Side-chain requirements for a minibinder against an Lrp/AsnC ligand binding domain

An exposed β-strand poses a chemical problem in two parts: its backbone amides and carbonyls need hydrogen-bonding partners, while the side chains around it need a surface complementary in shape and charge. The site studied here, on an Lrp/AsnC ligand binding domain-containing protein from Bacteroidota, combined such a strand with a neighbouring helix and a basic tail. All structures and outcomes described were computed, and no affinity was measured.

The target sequence was: MENSFFCNIKLKQHDKKIGHRFVEDILNIDEVVECYHISGDYDFILKVYAKDMKHYQDFVFNKLGSVESIGSTQYFCNGRNKKYA

The starting 92-residue minibinder was: SKNGRRLKSKLSAIENLEIKKIDPAGTDFLMEYTSKRGNPIYVRILVFIDPDSPYVDWQIQVEPSDPKDLQDALDINGELYSLMSNFKFYND

Modelled complex:
């Protein structure tokens, strides 16, 4: 069973300079394994590597929280369970 | 569904979490968690059931309305992650 962690990011402003700064900041964070620019209510989706929920939470609090260009974040986690008879 | 009713029961026991809407199939739960500061944290749980699969996939979404509530948002996310990871889905 594999669980995965993602974040939807809304920037403080819809500005090309702010968007470029965000990407530069994100490129310096090892836990961020994929970054997708999207349209809609959020500007980016980040796929995050963390070995468990505690490490995901540490990443969010300590590293993502220092990215100045972020206005708001929606936190995702996914999981898979077996069905019982 | 029976799985949906059992999940609703587990979620209803969580302090400060209010279920706002559940879809008819019992697979999409819209909720609000009240932070220690009294602000809403928006919570959604999605359950993806394929009758031909031996697995059930699920997703938790958490979004604080106020960035000062980040720790509370992480706490409810972790509690729900543990709940979902241990929840038993049965074939119907």
């Amino acid at each position: 069973m594999e669980n995965s962690f993602f974040c939807n990011i809304k920037l403080k402003q819809h500005d090309k300079k702010i968007g470029h700064r965000f990407v530069e900041d994100i490129l310096n964070i090892d836990e961020v394994v994929e970054c997708y620019h999207i349209s809609g209510d959020y500007d980016f989706i980040l796929k995050v590597y963390a070995k468990d929920m505690k490490h995901y939470q540490d990443f969010v609090f300590n590293k993502l929280g220092s990215v100045e260009s972020i206005g708001s974040t929606q936190y995702f986690c996914n999981g898979r369970n077996k069905k019982y008879a | 569904s029976k799985n949906g009713r059992r999940l609703k029961s587990k979620l209803s026991a969580i302090e400060n979490l209010e279920i706002k809407k559940i879809d008819p199939a019992g697979t999409d739960f819209l909720m609000e968690y009240t932070s220690k500061r009294g602000n809403p944290i928006y919570v959604r749980i999605l359950v993806f059931i394929d009758p031909d699969s031996p697995y059930v996939d699920w997703q938790i979404q958490v979004e604080p309305s106020d960035p000062k509530d980040l720790q509370d948002a992480l706490d409810i996310n972790g509690e729900l992650y543990s709940l979902m990871s241990n929840f038993k889905f049965y074939n119907d």

The binder's fourth strand paired with the target from Y75 to N81, its second helix lay against target M53, Q57, V60 and F61, and its terminal loop followed the target's tail. Each mutant was compared with the parent sequence, meaning the best design up to that point. All changes were made in the binder.

For binding to the target, K88I was predicted to be inconsequential. Lysine and isoleucine at this loop position both rested against target Y84, suggesting that the contact did not need a positive charge.

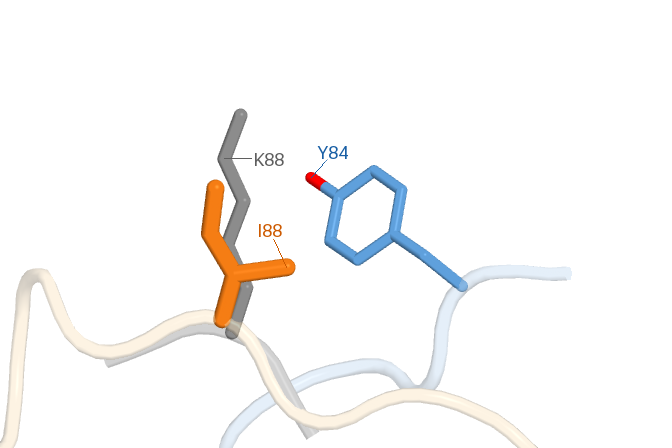
K88I beside target Y84, with the old side chain in gray, the new one in orange and target residues in blue. The close-ups each come from a single predicted structure, whose polar contacts are dashed; only those that persist from model to model count as bonds in the text.

The V56I mutant was comparable to the parent sequence in predicted binding. Both β-branched residues suit a strand, and the extra carbon left the backbone hydrogen bond to target N81 and the packing against K83 intact.

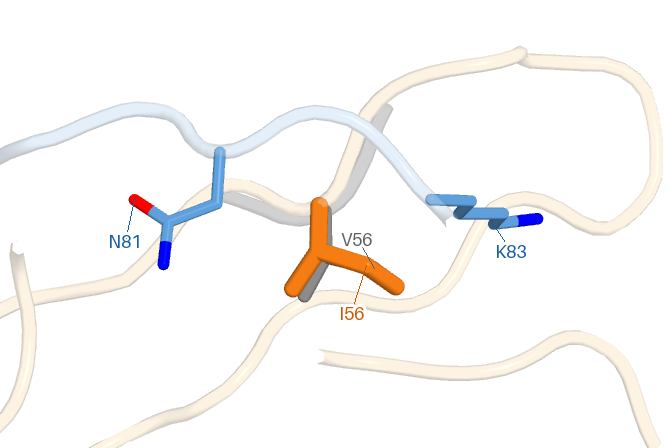
V56I with target N81 and K83.

Against the parent sequence, P64L likely lost on binding. Leucine still met target Y75 at the end of the fourth strand, but binder Y81 no longer packed against target N3 and F5. The proline ring may have imposed a local geometry that helped seat the rest of the binder.

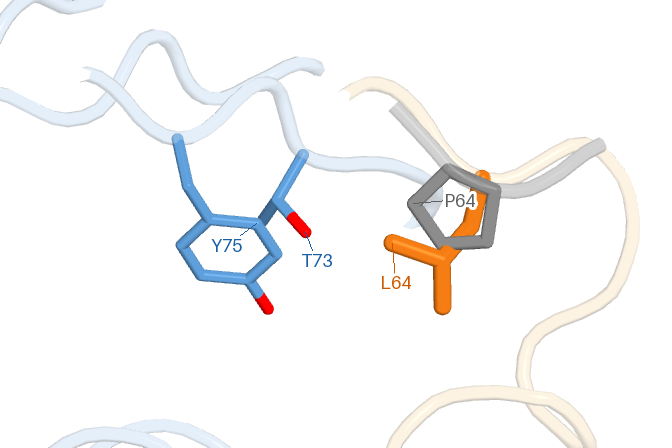
P64L with target T73 and Y75.

With D57R and N77K together, predicted binding deteriorated sharply. In the strand, arginine abolished the salt bridge to target R80, bringing like charges near each other, and scarcely reached the target. In the helix, lysine left target M53 for F76 and C77, while binder L70 lost target F61 and binder L74 its hydrogen bond to target Q57. Charge reversal was a plausible cause, but neither change was tested alone.

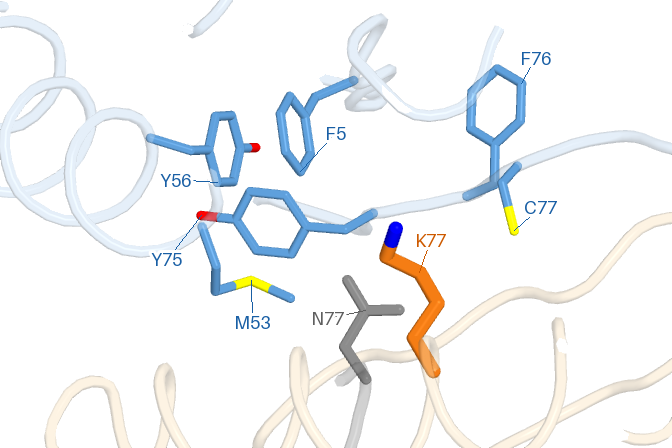
N77K among target F5, M53, Y56, Y75, F76 and C77.

N91D had little effect on modelled binding. Aspartate in the terminal loop turned a packing contact with target K83 into a salt bridge and kept the backbone bond to Y84. An ion pair near a chain end may barely repay the cost of displacing water.

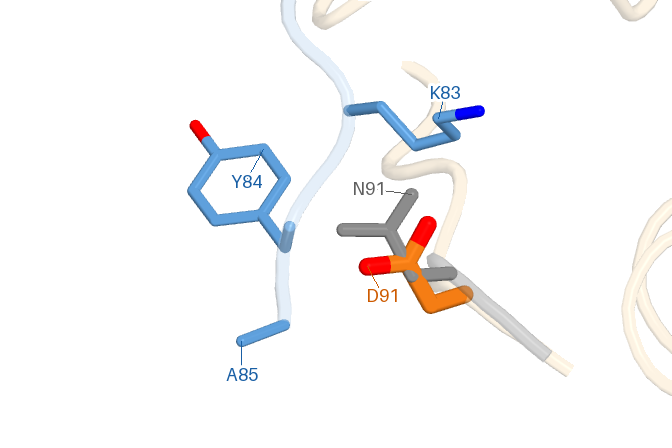
N91D with target K83, Y84 and A85.

The mutant carrying P64V and L70I was a weaker predicted binder than the parent sequence. Valine gained a backbone bond to target T73 and the helical isoleucine retained F61, but both positions lost target Y75. Binder Y81 also parted from target N3 and F5. The changes could not be separated, although both mutants lacking P64 had fared poorly, consistent with a role for proline.

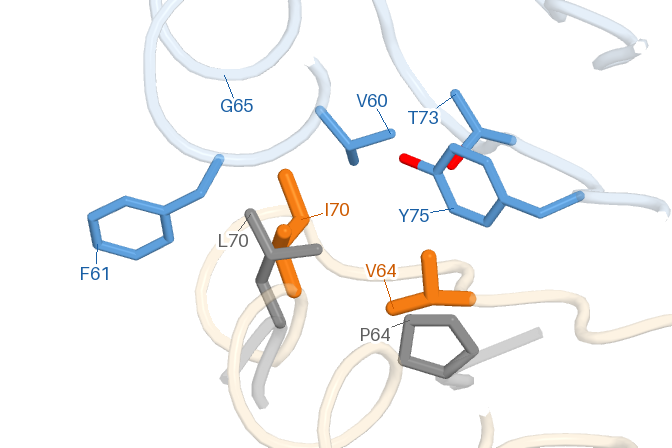
P64V and L70I with target V60, F61, T73 and Y75.

F89N likely tied with the parent sequence on binding. This loop position lost its aromatic packing against target N81 but kept its backbone bond to Y84, which was presumably the more useful interaction.

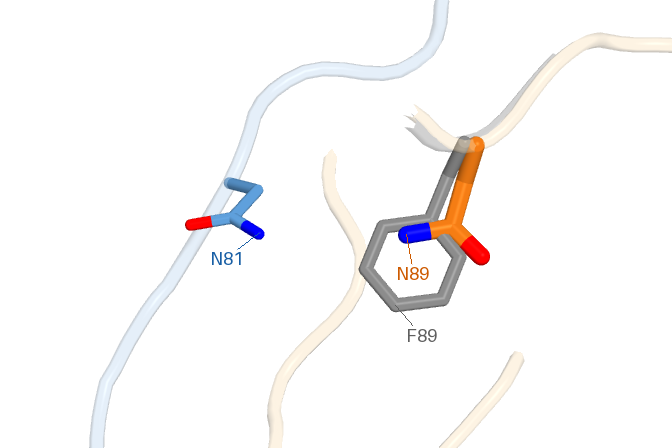
F89N beside target N81.

Predicted binding held steady with E63D. Although shorter by a methylene, the acidic side chain on the strand still hydrogen-bonded to target Y42 and lay against Q74.

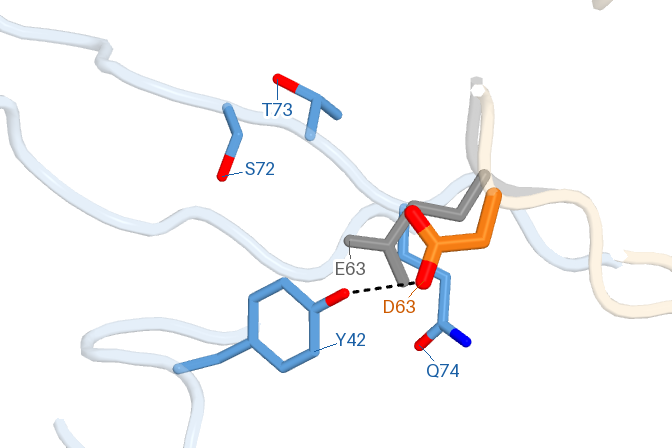
E63D with target Y42, S72, T73 and Q74.

The computed effect of S85T on binding was negligible. Serine in the second helix had only grazed target N3 and N81, whereas threonine reached M1, a terminal residue perhaps too mobile to offer much.

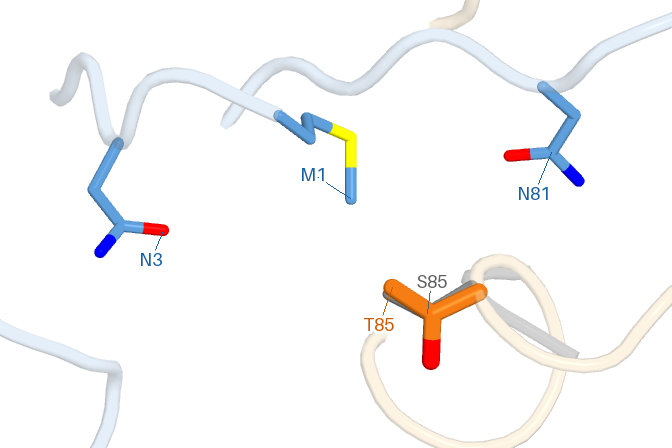
S85T with target M1, N3 and N81.

A binder with Y55F and F89T matched the parent sequence in predicted binding. On the strand, phenylalanine kept target R80 and K82 but lost M1. In the loop, threonine behaved as asparagine had, giving up target N81 while preserving the backbone bond to Y84.

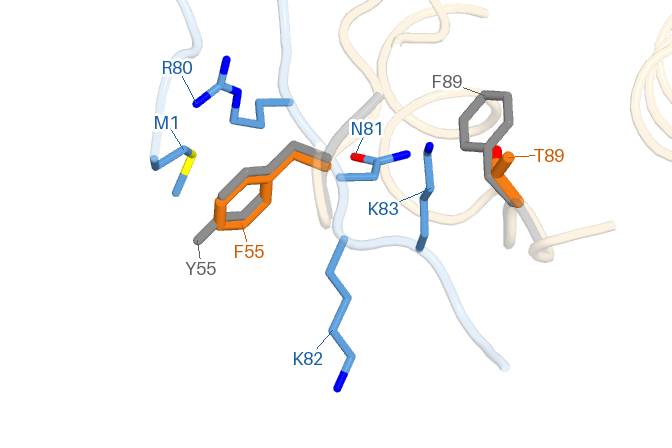
Y55F and F89T with target M1 and R80 to K83.

Against the parent sequence, L74M likely won on binding. Methionine in the second helix retained leucine's backbone hydrogen bond to target Q57 and its packing against Q57, V60 and F61, and additionally reached Y75. Nearby, binder L70 and Q71 gained contact with target V60 and F61, respectively. The longer, flexible side chain probably fitted the hydrophobic surface between the target's helix and strand better than branched leucine. This mutant became the parent sequence.

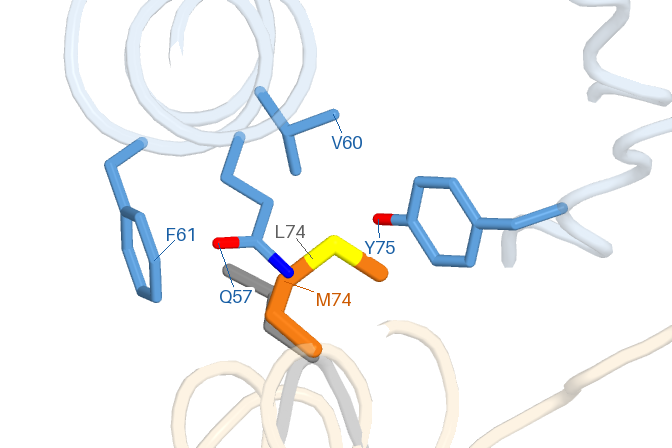
L74M with target Q57, V60, F61 and Y75.

With Y55F alone on this background, modelled binding stayed level. Tyrosine here had contacted target R80, and phenylalanine contacted both R80 and K82, so the hydroxyl appeared dispensable.

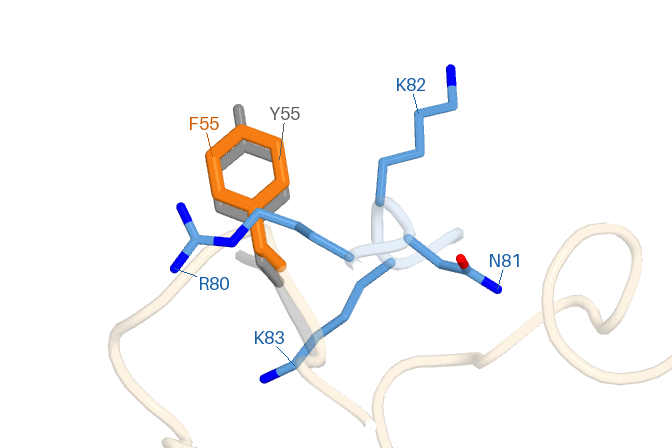
Y55F beside target R80 to K83.

For binding, P54Q with Y55L was predicted to make little difference. Glutamine in the loop preserved proline's backbone bond to target K83, and leucine lay against R80 and K82. Those long basic side chains apparently accepted an aliphatic neighbour as well as an aromatic one.

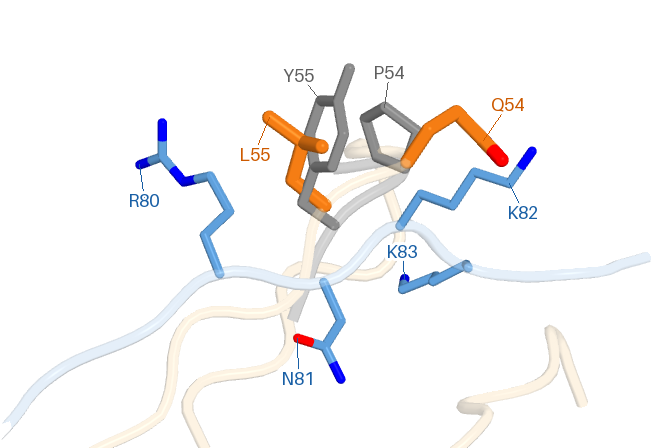
P54Q and Y55L beside target R80 to K83.

The Y90F mutant was on a par with the parent sequence in computed binding. Its ring in the terminal loop stayed against target Y84 without the hydroxyl.

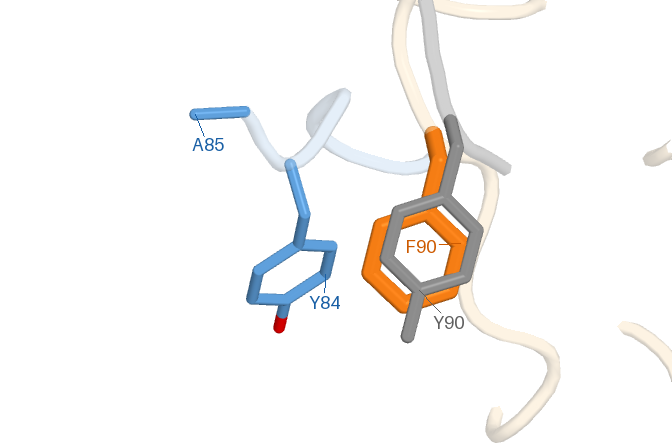
Y90F with target Y84 and A85.

K88R likely drew level with the parent sequence on binding. Arginine leaned on target Y84 as lysine and isoleucine had, again indicating a permissive loop position.

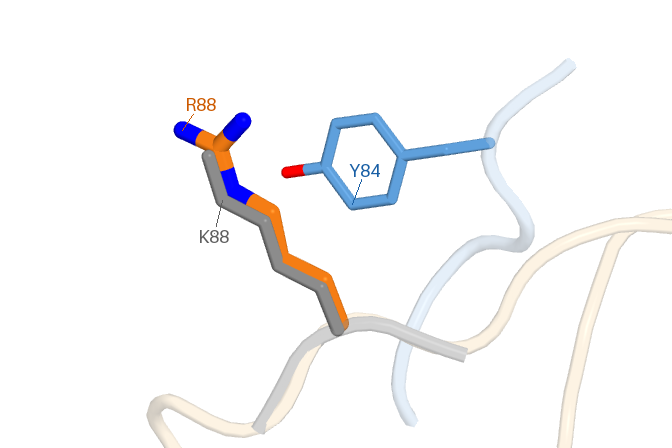
K88R beside target Y84.

Under Y55W, predicted binding was essentially unchanged. The larger indole extended the strand's contact from target R80 to N81 and K82, but covering more of this polar surface brought no evident return.

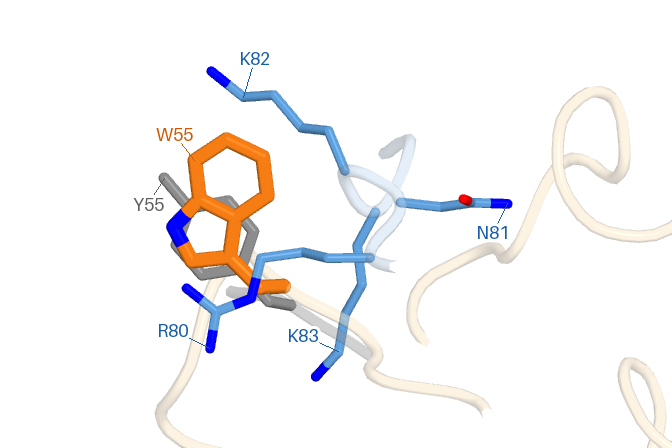
Y55W beside target R80 to K83.

For binding to the target, Q71R with Y81F was predicted to be beneficial. Both lay in the second helix. Arginine contacted target F61 as glutamine had, possibly adding a cation–π attraction. Phenylalanine kept target M53 and C77 and reached N3, which tyrosine had not engaged in this parent; removing the hydroxyl may have eased burial beside the two sulfur-containing residues. Neither change was isolated, so the gain belonged to the pair, and both entered the parent sequence.

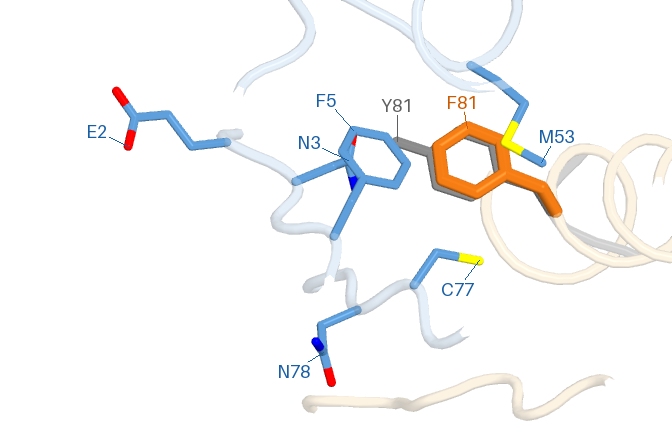
Y81F among target N3, F5, M53 and C77.

On this new background, the Y55F mutant remained comparable to the parent sequence in predicted binding. The ring exchanged target M1 for K82 while staying against R80.

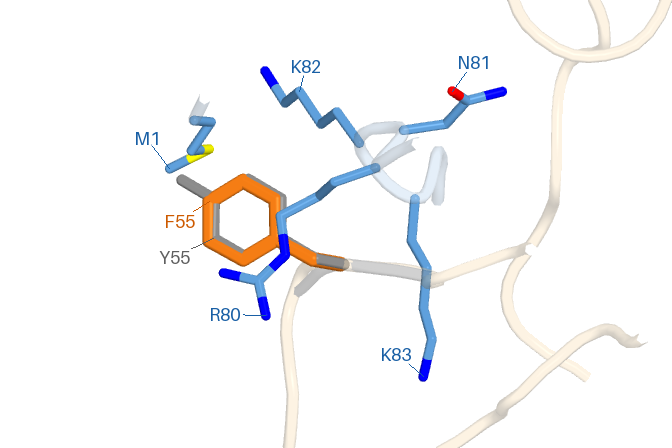
Y55F with target M1 and R80 to K83.

N3S combined with Y55F likely tied with the parent sequence on binding. Binder position 3, in the first helix, made no persistent target contact as either residue, and phenylalanine again traded target M1 for K82.

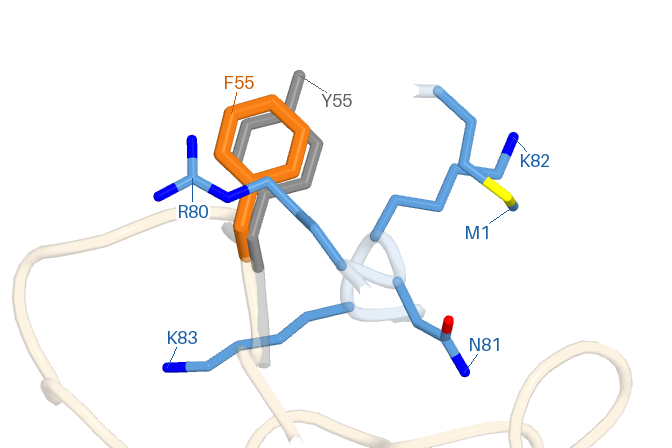
Y55F with target M1, R80, N81, K82 and K83.

The best design overall carried Q71R, L74M and Y81F. Its predicted binding was far better than that of the starting design, and its interface was modelled with confidence.

Its sequence was: SKNGRRLKSKLSAIENLEIKKIDPAGTDFLMEYTSKRGNPIYVRILVFIDPDSPYVDWQIQVEPSDPKDLRDAMDINGELFSLMSNFKFYND

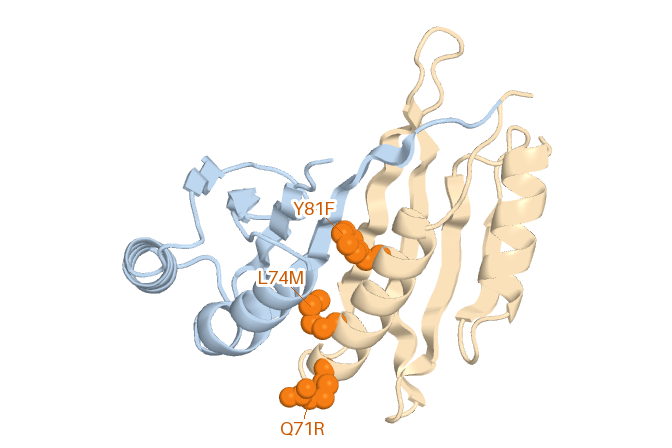
The final complex, with the target in pale blue, the binder in pale orange and side chains differing from the start as orange spheres.

Taken together, the predictions favored an interface built on strand pairing, through the backbones of binder V56, W58, I60 and V62, with a closely fitted helix alongside. The helix was where the gains arose. Target V60, F61 and Y75 were best served by a long, flexible hydrophobic residue, methionine, at binder position 74, next to the retained L70. Phenylalanine at 81, facing target M53 and C77, and arginine at 71, facing F61, were favored as a pair.

The predictions also favored keeping binder P64 against target Y75, an acidic residue at 57 opposite target R80, and asparagine at 77 near target M53. Replacing that proline, with or without L70I, and introducing positive charges at 57 and 77 together were the changes to avoid. Either acidic residue served at binder position 63, while positions 54 to 56 and 88 to 91 tolerated every side chain tried, with their backbone bonds to the target's strand and tail remaining in place.